The target was UPF0260 protein DDZ18_09980, from Pseudomonadota.

Target sequence: MTDERPFYERKTLEEMTSSEWESLCDGCGKCCVLLLVDADDPEERVRRTDVGCRLLDLKTVRCGDYANRHQRVPGCVRLTPENIGQLHWMPDTCAYRLINEGRPLPDWHPLKTGDPDSTRKAGVGVHGTLVSERDVDDADLEDHILE

Starting minibinder sequence: QSLRELYDEIKSLKKRLDLLKKRIEESGEGVEEAKEILELYKKAVRKAREKDGNQHLYIPIGLFREIEKLIEKNQ

A model of the two together, with the target as the first chain:
């Protein structure tokens, strides 16, 4: 009778292999959405948009150049076990955040369902909701702020 | 040019525009300078987008539209 729990219930983020780490991403795409901060807002509140990163494939909601993402998009988040607790703007459903907080993965997470498409089917991801940054002029960015 | 320097530049361009807005509203003069400031602002925002990516683009909300309306109204 050994501990048969899946790795995401047994391991800390620091203990995970690279393959286990990469498998935690649910494919929601929320961290690839442009965020605006109004320079004149003293609270520096984050304004969410429907504009997706220039590297994001809008059909699959996957990065089109994951290996080079930080070179091509310097502001792309670099998640680590050490920094996830400080990245308060990360989605509240993000598996990295949930595990760091000692919380379970949602029932729709692909690791729990065995279906790589379950995030989209649950209606959680940004599938079909975005325009590409490549198609939005600088002058129009603020028109894409969601309420 | 660092990201902080780019955001300082954007802030400076906003200040210059605020002064021009008053001049244009009072006398109608300064529309060509406002067009120049608009282009400088667009370039600074584009550079910030490229350097910062999509994480947290720090800009004065509404500034593009304010400049465009000012120019259009005063030709």
């Amino acid at each position: 009778m050994t501990d048969e729990r899946p790795f995401y219930e047994r391991k800390t983020l620091e203990e995970m292999t690279s393959s286990e780490w990469e498998s935690l991403c649910d494919g929601c795409g929320k961290c690839c959405v442009l965020l605006l901060v109004d320079a004149d807002d003293p609270e520096e509140r984050v304004r969410r948009t429907d504009v997706g990163c220039r590297l994001l494939d809008l059909k699959t909601v996957r990065c089109g150049d994951y290996a080079n993402r930080h070179q091509r998009v310097p502001g792309c988040v670099r998640l680590t076990p050490e920094n996830i607790g400080q990245l308060h703007w990360m989605p509240d459903t993000c598996a990295y955040r949930l595990i760091n907080e000692g919380r379970p993965l949602p029932d729709w997470h692909p690791l729990k369902t065995g279906d790589p498409d379950s995030t989209r089917k649950a209606g959680v991801g940004v599938h079909g909701t975005l325009v590409s940054e490549r198609d939005v002029d600088d002058a129009d960015l603020e028109d894409h702020i969601l309420e | 040019q660092s990201l902080r320097e780019l955001y300082d530049e954007i802030k400076s361009l906003k200040k210059r525009l605020d002064l021009l807005k008053k001049r244009i509203e009072e006398s109608g003069e300064g529309v060509e300078e406002a067009k120049e400031i608009l282009e400088l602002y667009k370039k600074a925002v584009r550079k910030a987008r490229e350097k910062d990516g999509n994480q947290h683009l720090y800009i004065p909300i509404g500034l593009f539209r304010e400049i465009e309306k000012l120019i259009e109204k005063n030709q």

Every structure and binding effect described here is a computational prediction, not a measurement.

The first step made the change F64M in the binder's third helix, where the phenylalanine had rested against target D138 and A139. When introduced into this binder, F64M was predicted to impair binding. The variant could not be placed reliably on the target, so losing the ring's broad surface was only a possible cause. The starting design remained the parent sequence.

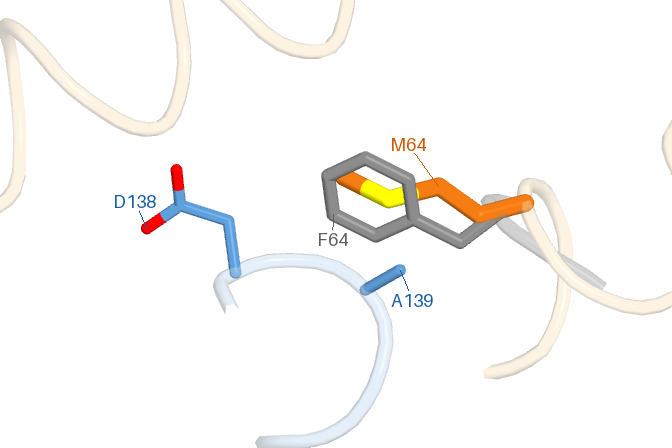
F64M with target D138 and A139, showing the old side chain in gray, the new one in orange and target residues in blue. Each close-up shows one of several predicted models, with close polar atoms joined by dashes; the discussion ignores those that don't recur across predictions.

The next step combined K42L in the second helix with R65L in the third. K42 had only grazed target D138, whereas R65 had formed salt bridges with target D140 and D143. The pair seemed to diminish predicted affinity and was dropped. No dependable complex emerged. Removing positive charges beside an acidic stretch probably hurt, though this step could not separate the two changes.

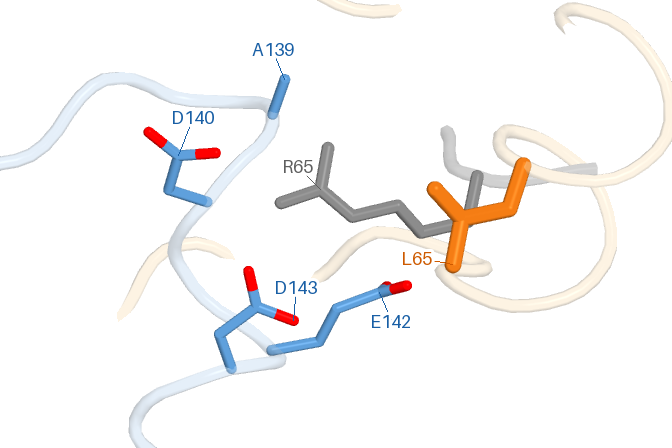
R65L, with the variant laid onto the parent's pose, beside target A139, D140, E142 and D143.

I59W altered the binder's strand, where the backbone of I59 had hydrogen-bonded to that of target V37 and A39. Once I59W was introduced, the design became a weaker binder in the prediction, and it was set aside. Its position on the target was uncertain. The bulky indole may have been hard to accommodate while the backbones stayed paired.

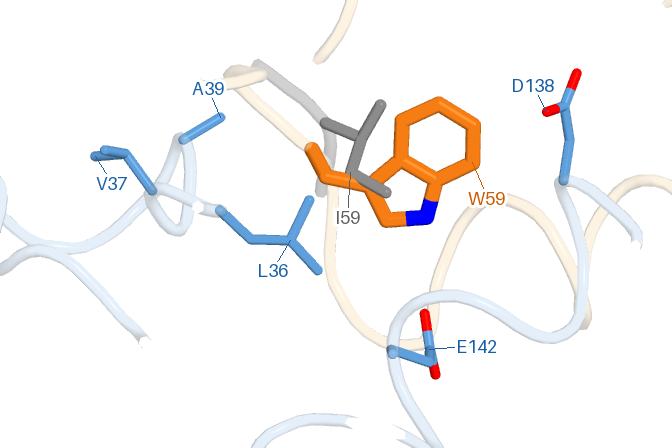
I59W with target L36, V37, A39, D138 and E142.

I59Y, at the same strand position, came with G62N in the following loop, where the glycine backbone had hydrogen-bonded to target E142. Together they were predicted to impair binding, and neither was kept. Both positions retained their backbone bonds, and Y59 added contacts with target L36, D138, A139, L141 and E142. However, binder I61 lost its bond to target D38 and its packing on E142, suggesting that the larger residues had disturbed the loop between them.

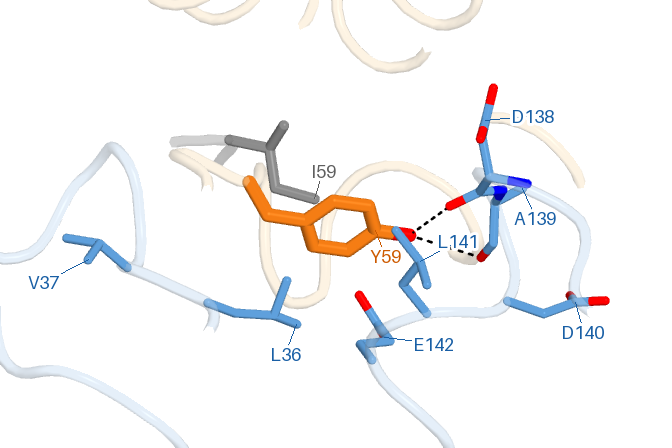
I59Y with target L36, V37, D138, A139, D140, L141 and E142.

E50I replaced a second-helix glutamate that had lightly brushed target R54 and P74. The change seemed to diminish predicted affinity sharply and was discarded. There was no trustworthy pose, and the old contacts were too slight to explain the loss. Longer-range attraction between the glutamate and target R54 may have mattered.

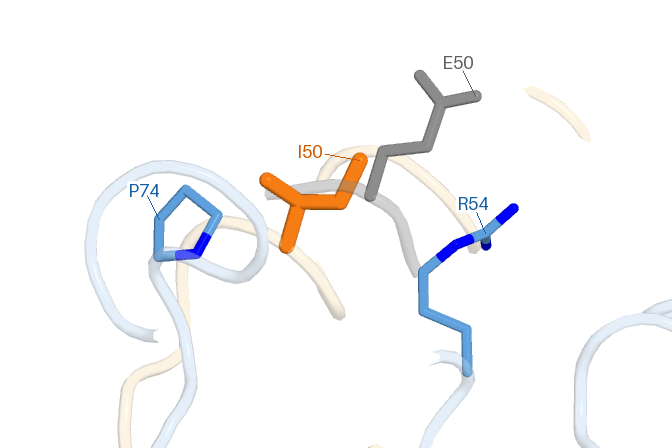
E50I with target R54 and P74.

The following step paired D52A, at the end of the second helix, with F64M. D52 had made marginal contact with target G75, and F64 had lain against target D138 and A139. With both introduced, the design became a tighter predicted binder and the new parent sequence. A52 skimmed target G75 and C76, M64 kept the phenylalanine's partners, and binder R65 gained a hydrogen bond to the backbone of target A139. Since F64M alone had done worse, the benefit appeared to come from D52A, perhaps because alanine removed a charge from beside the target's loop backbone.

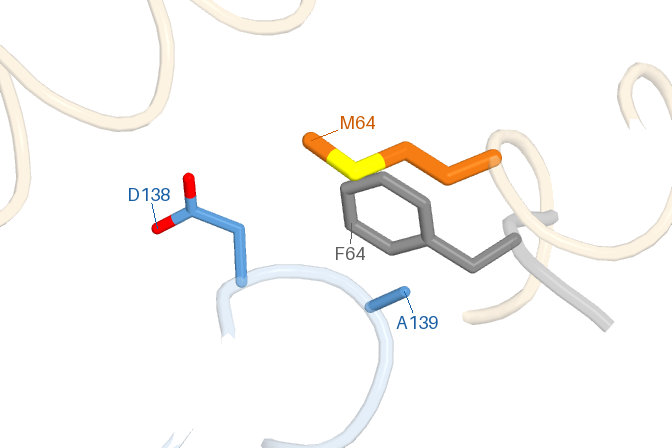
F64M with target D138 and A139.

V45K and I61H were tried together. V45, in the second helix, had packed against target D138, while loop residue I61 had touched target D38 and E142 and bonded to D38 through its backbone. In this binder, the changes were predicted to impair binding severely, and the parent sequence stood. K45 scarcely reached D138, H61 turned to packing on target A139 and bonding to E142, and binder R46 lost its salt bridge with D138. Either change could have upset the fit.

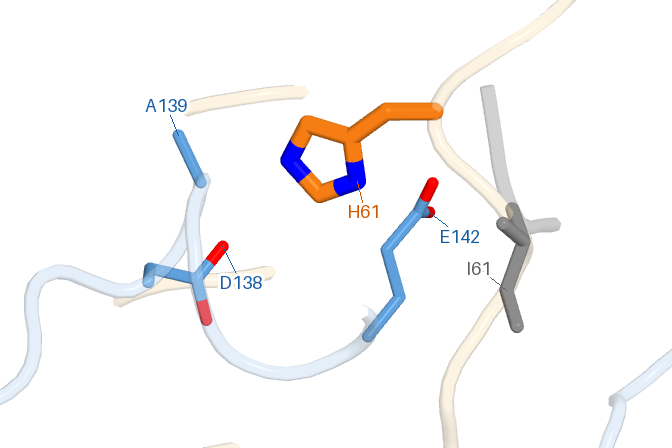
I61H, with the old binder laid onto the new pose, beside target D138, A139 and E142.

R65L was then made alone. In this parent, the arginine had formed salt bridges with target D140, E142 and D143 and a hydrogen bond to the backbone of A139. R65L seemed to diminish computed affinity greatly and was rejected. No reliable complex was obtained, plausibly because leucine offered neither charge nor hydrogen bonds to this cluster of carboxylates.

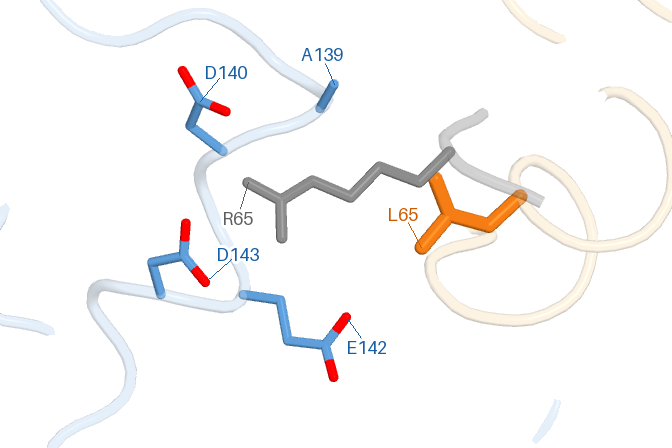
R65L with target A139, D140, E142 and D143.

R65Q replaced the same arginine facing the same acidic cluster. Once it was introduced, the design was predicted to be neither a tighter nor a weaker binder, and the parent sequence kept R65. Q65 preserved the bond to the backbone of target A139, packed against E142 and hydrogen-bonded to D143. A neutral hydrogen-bond donor could apparently stand in for the positive charge.

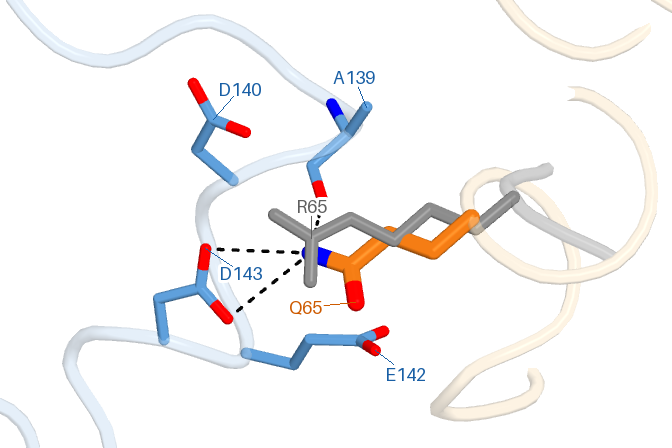
R65Q with target A139, D140, E142 and D143.

K42R and R49T both fell in the second helix. K42 had been at the fringe of target D138. R49 had formed salt bridges with target E133 and D138, bonded to the backbones of E133 and V136, and leaned on L141. When introduced together, they were predicted to impair binding, so neither was adopted. The binder shifted, leaving R42 against target A139 and T49 just within reach of target G75. Threonine was probably too short to replace the arginine's network, although its effect was not isolated.

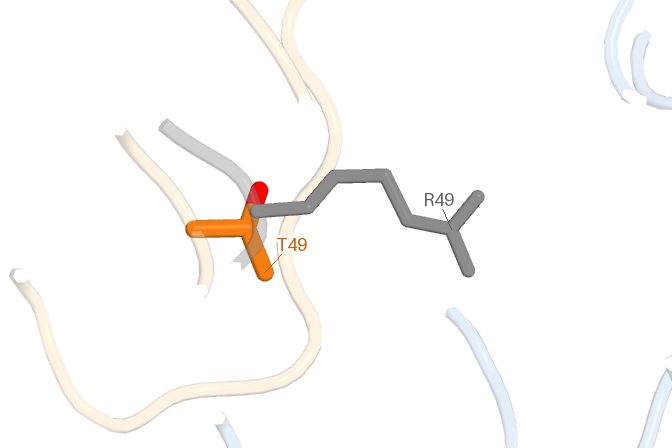
R49T, with the old binder laid onto the new pose and no target residue close enough to be drawn.

Y58I changed a strand residue that had lain against target V37 and E44. It seemed to enhance predicted affinity and was carried into the parent sequence. I58 packed on target V37 and A39, while binder N54 gained packing against target C31 and V77. A β-branched residue may have favored the strand conformation and matched these small nonpolar side chains better than tyrosine had.

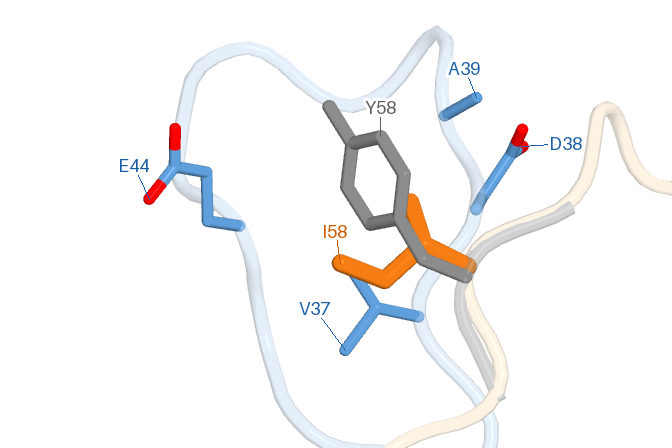
Y58I with target V37, D38, A39 and E44.

I58V then trimmed a carbon from the isoleucine that touched target V37 and A39. With valine in place, the modelled binder became neither tighter nor weaker, and I58 stayed. V58 reached the same target residues, which suggested that a branched, nonpolar shape mattered more than the extra carbon.

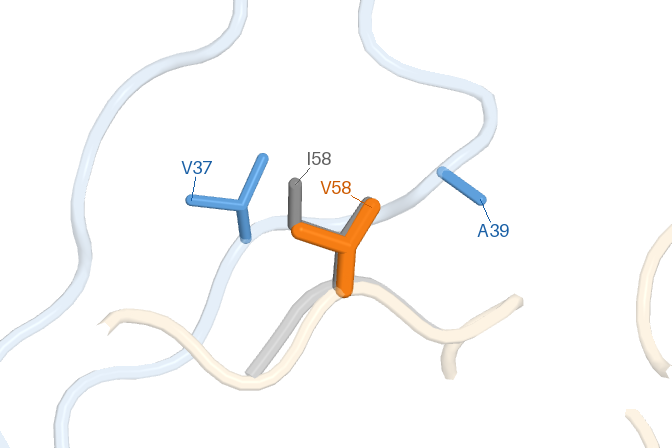
I58V with target V37 and A39.

P60M replaced the proline just after the strand, which had sat against target A39. When introduced into this binder, it was predicted to impair binding heavily and was not retained. M60 left A39 and only grazed target E142, and binder I61 lost its backbone bond to target D38. New contacts from the first helix did not compensate. The rigid proline had probably held the loop in a shape that suited the target.

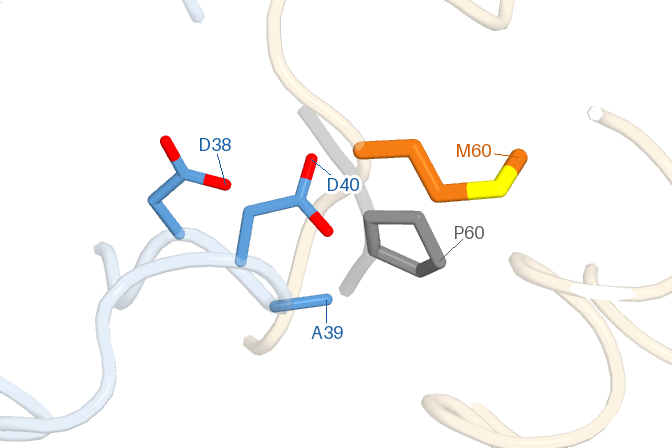
P60M with target D38, A39 and D40.

The next step joined R49K with L57I. R49 had engaged target E133, V136, D138 and L141. L57, in the strand, had packed on target L34 and L36 and paired with the backbones of L35 and V37. The combination seemed to diminish predicted affinity greatly and was dropped. The variant had no well-defined pose. Lysine may have lacked arginine's spread of hydrogen bonds, or isoleucine may have fitted the target leucines poorly, but neither was tested alone.

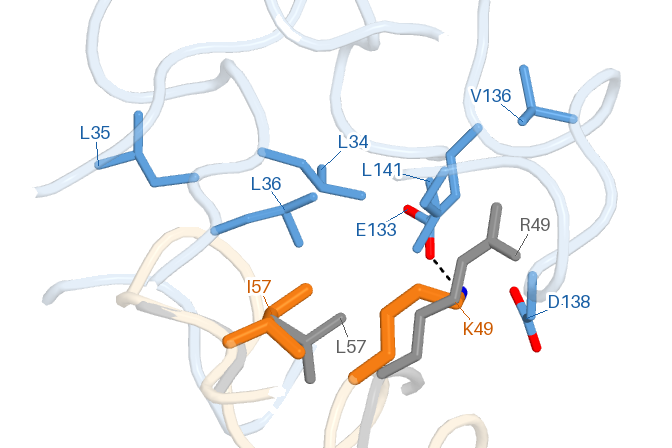
R49K and L57I with target L34, L35, L36, E133, V136, D138 and L141.

R65F put an aromatic ring where arginine had bonded to target A139, D140, E142 and D143. Once it was introduced, the design became a far weaker binder by prediction, and R65 was retained. The complex could not be modelled with confidence. As with leucine, the likely problem was a nonpolar side chain facing acidic groups.

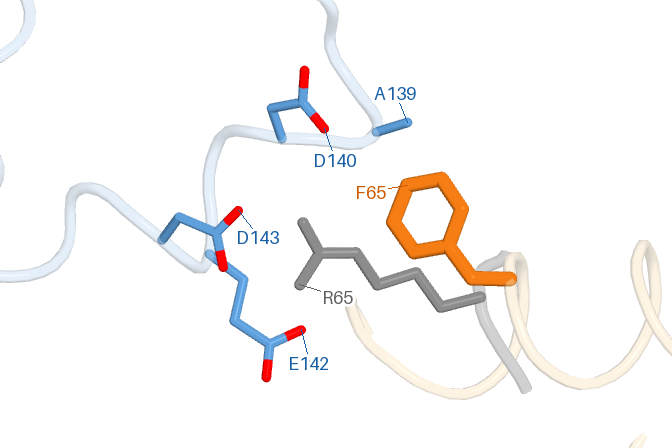
R65F with target A139, D140, E142 and D143.

G53Q added a side chain in the loop before the strand, where glycine had made faint contact with target L34, V73, G75 and C76. In this binder, it was predicted to have essentially no effect on binding, and it was not carried forward. Q53 only brushed G75. Binder N54 and Q55 gained backbone bonds with target G75 and L35, while binder K51 and N54 lost bonds to target G75 and C31, respectively. These exchanges may have roughly cancelled.

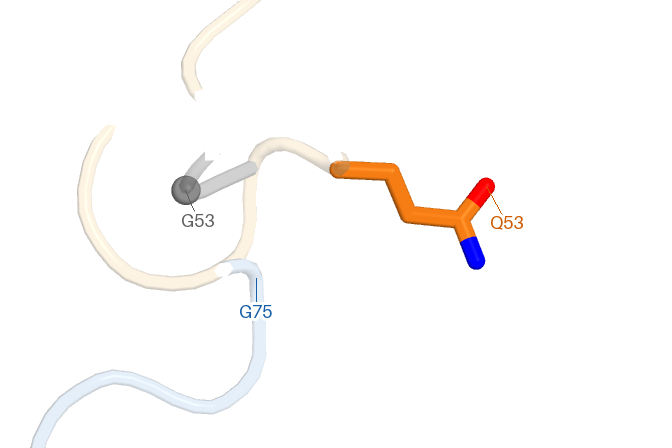
G53Q, with the old binder laid onto the new pose, beside target G75.

H56P changed the residue leading into the strand, which had nestled against target L35, V37, V46 and W89. It seemed to enhance predicted affinity and entered the parent sequence. P56 still packed on L35, V46 and W89, and binder Q55 moved its packing from target G75 to V77. Proline's nonpolar ring may have suited this hydrophobic patch while steadying the backbone for strand pairing.

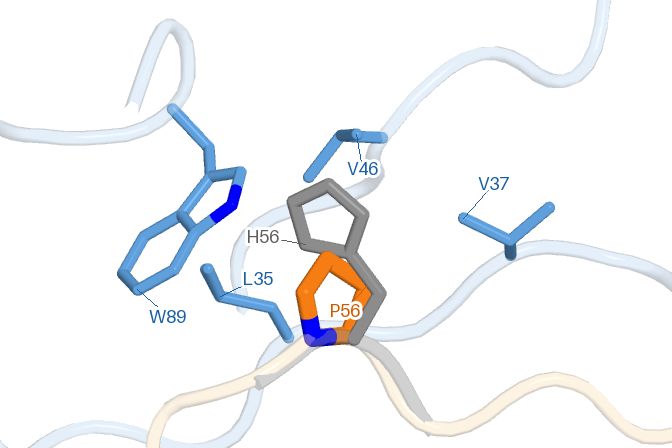
H56P with target L35, V37, V46 and W89.

The best design overall carried D52A, H56P, Y58I and F64M, and its predicted binding ranked far above that of the start, with a confidently modelled interface.

Final sequence: QSLRELYDEIKSLKKRLDLLKKRIEESGEGVEEAKEILELYKKAVRKAREKAGNQPLIIPIGLMREIEKLIEKNQ

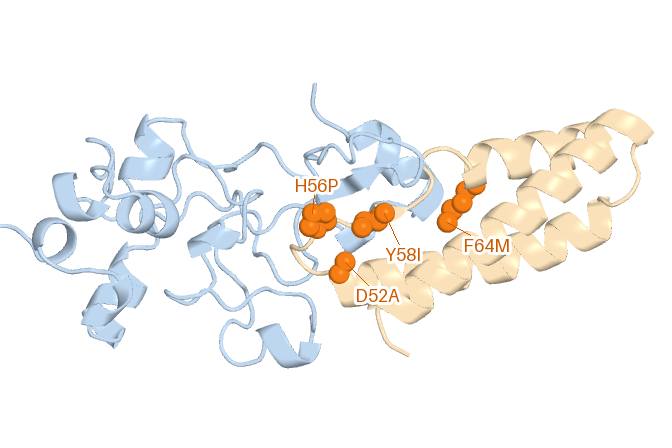
The whole final complex, with the target in pale blue, the binder in pale orange and the side chains that differ from the start as orange spheres.

Against this target, the predictions favored a short binder strand whose residues 57 and 59 paired with the backbone of target L35, V37 and A39. Nonpolar side chains suited this stretch: proline at binder position 56 against target L35, V46 and W89, leucine at 57, isoleucine or valine at 58, and isoleucine at 59. Beyond it, binder P60, I61 and G62 were best left in place, with the latter two offering backbone bonds to target D38 and E142.

The target's acidic stretch from E133 to D143 favored long hydrogen-bond donors. Binder R46 and R49 formed salt bridges with target D138, with V45 packed alongside, and either arginine or glutamine served at binder position 65. Near target G75, alanine was preferred to aspartate at binder position 52, at least alongside M64, and position 53 tolerated glutamine.

The predictions argued against leucine or phenylalanine at binder position 65, isoleucine at 50, methionine at 60 and tryptophan at 59. Variants that replaced binder K42, V45, R49, L57, I61 or G62, or put tyrosine at 59, also fared worse, but those changes came only in pairs, so their individual costs remained uncertain.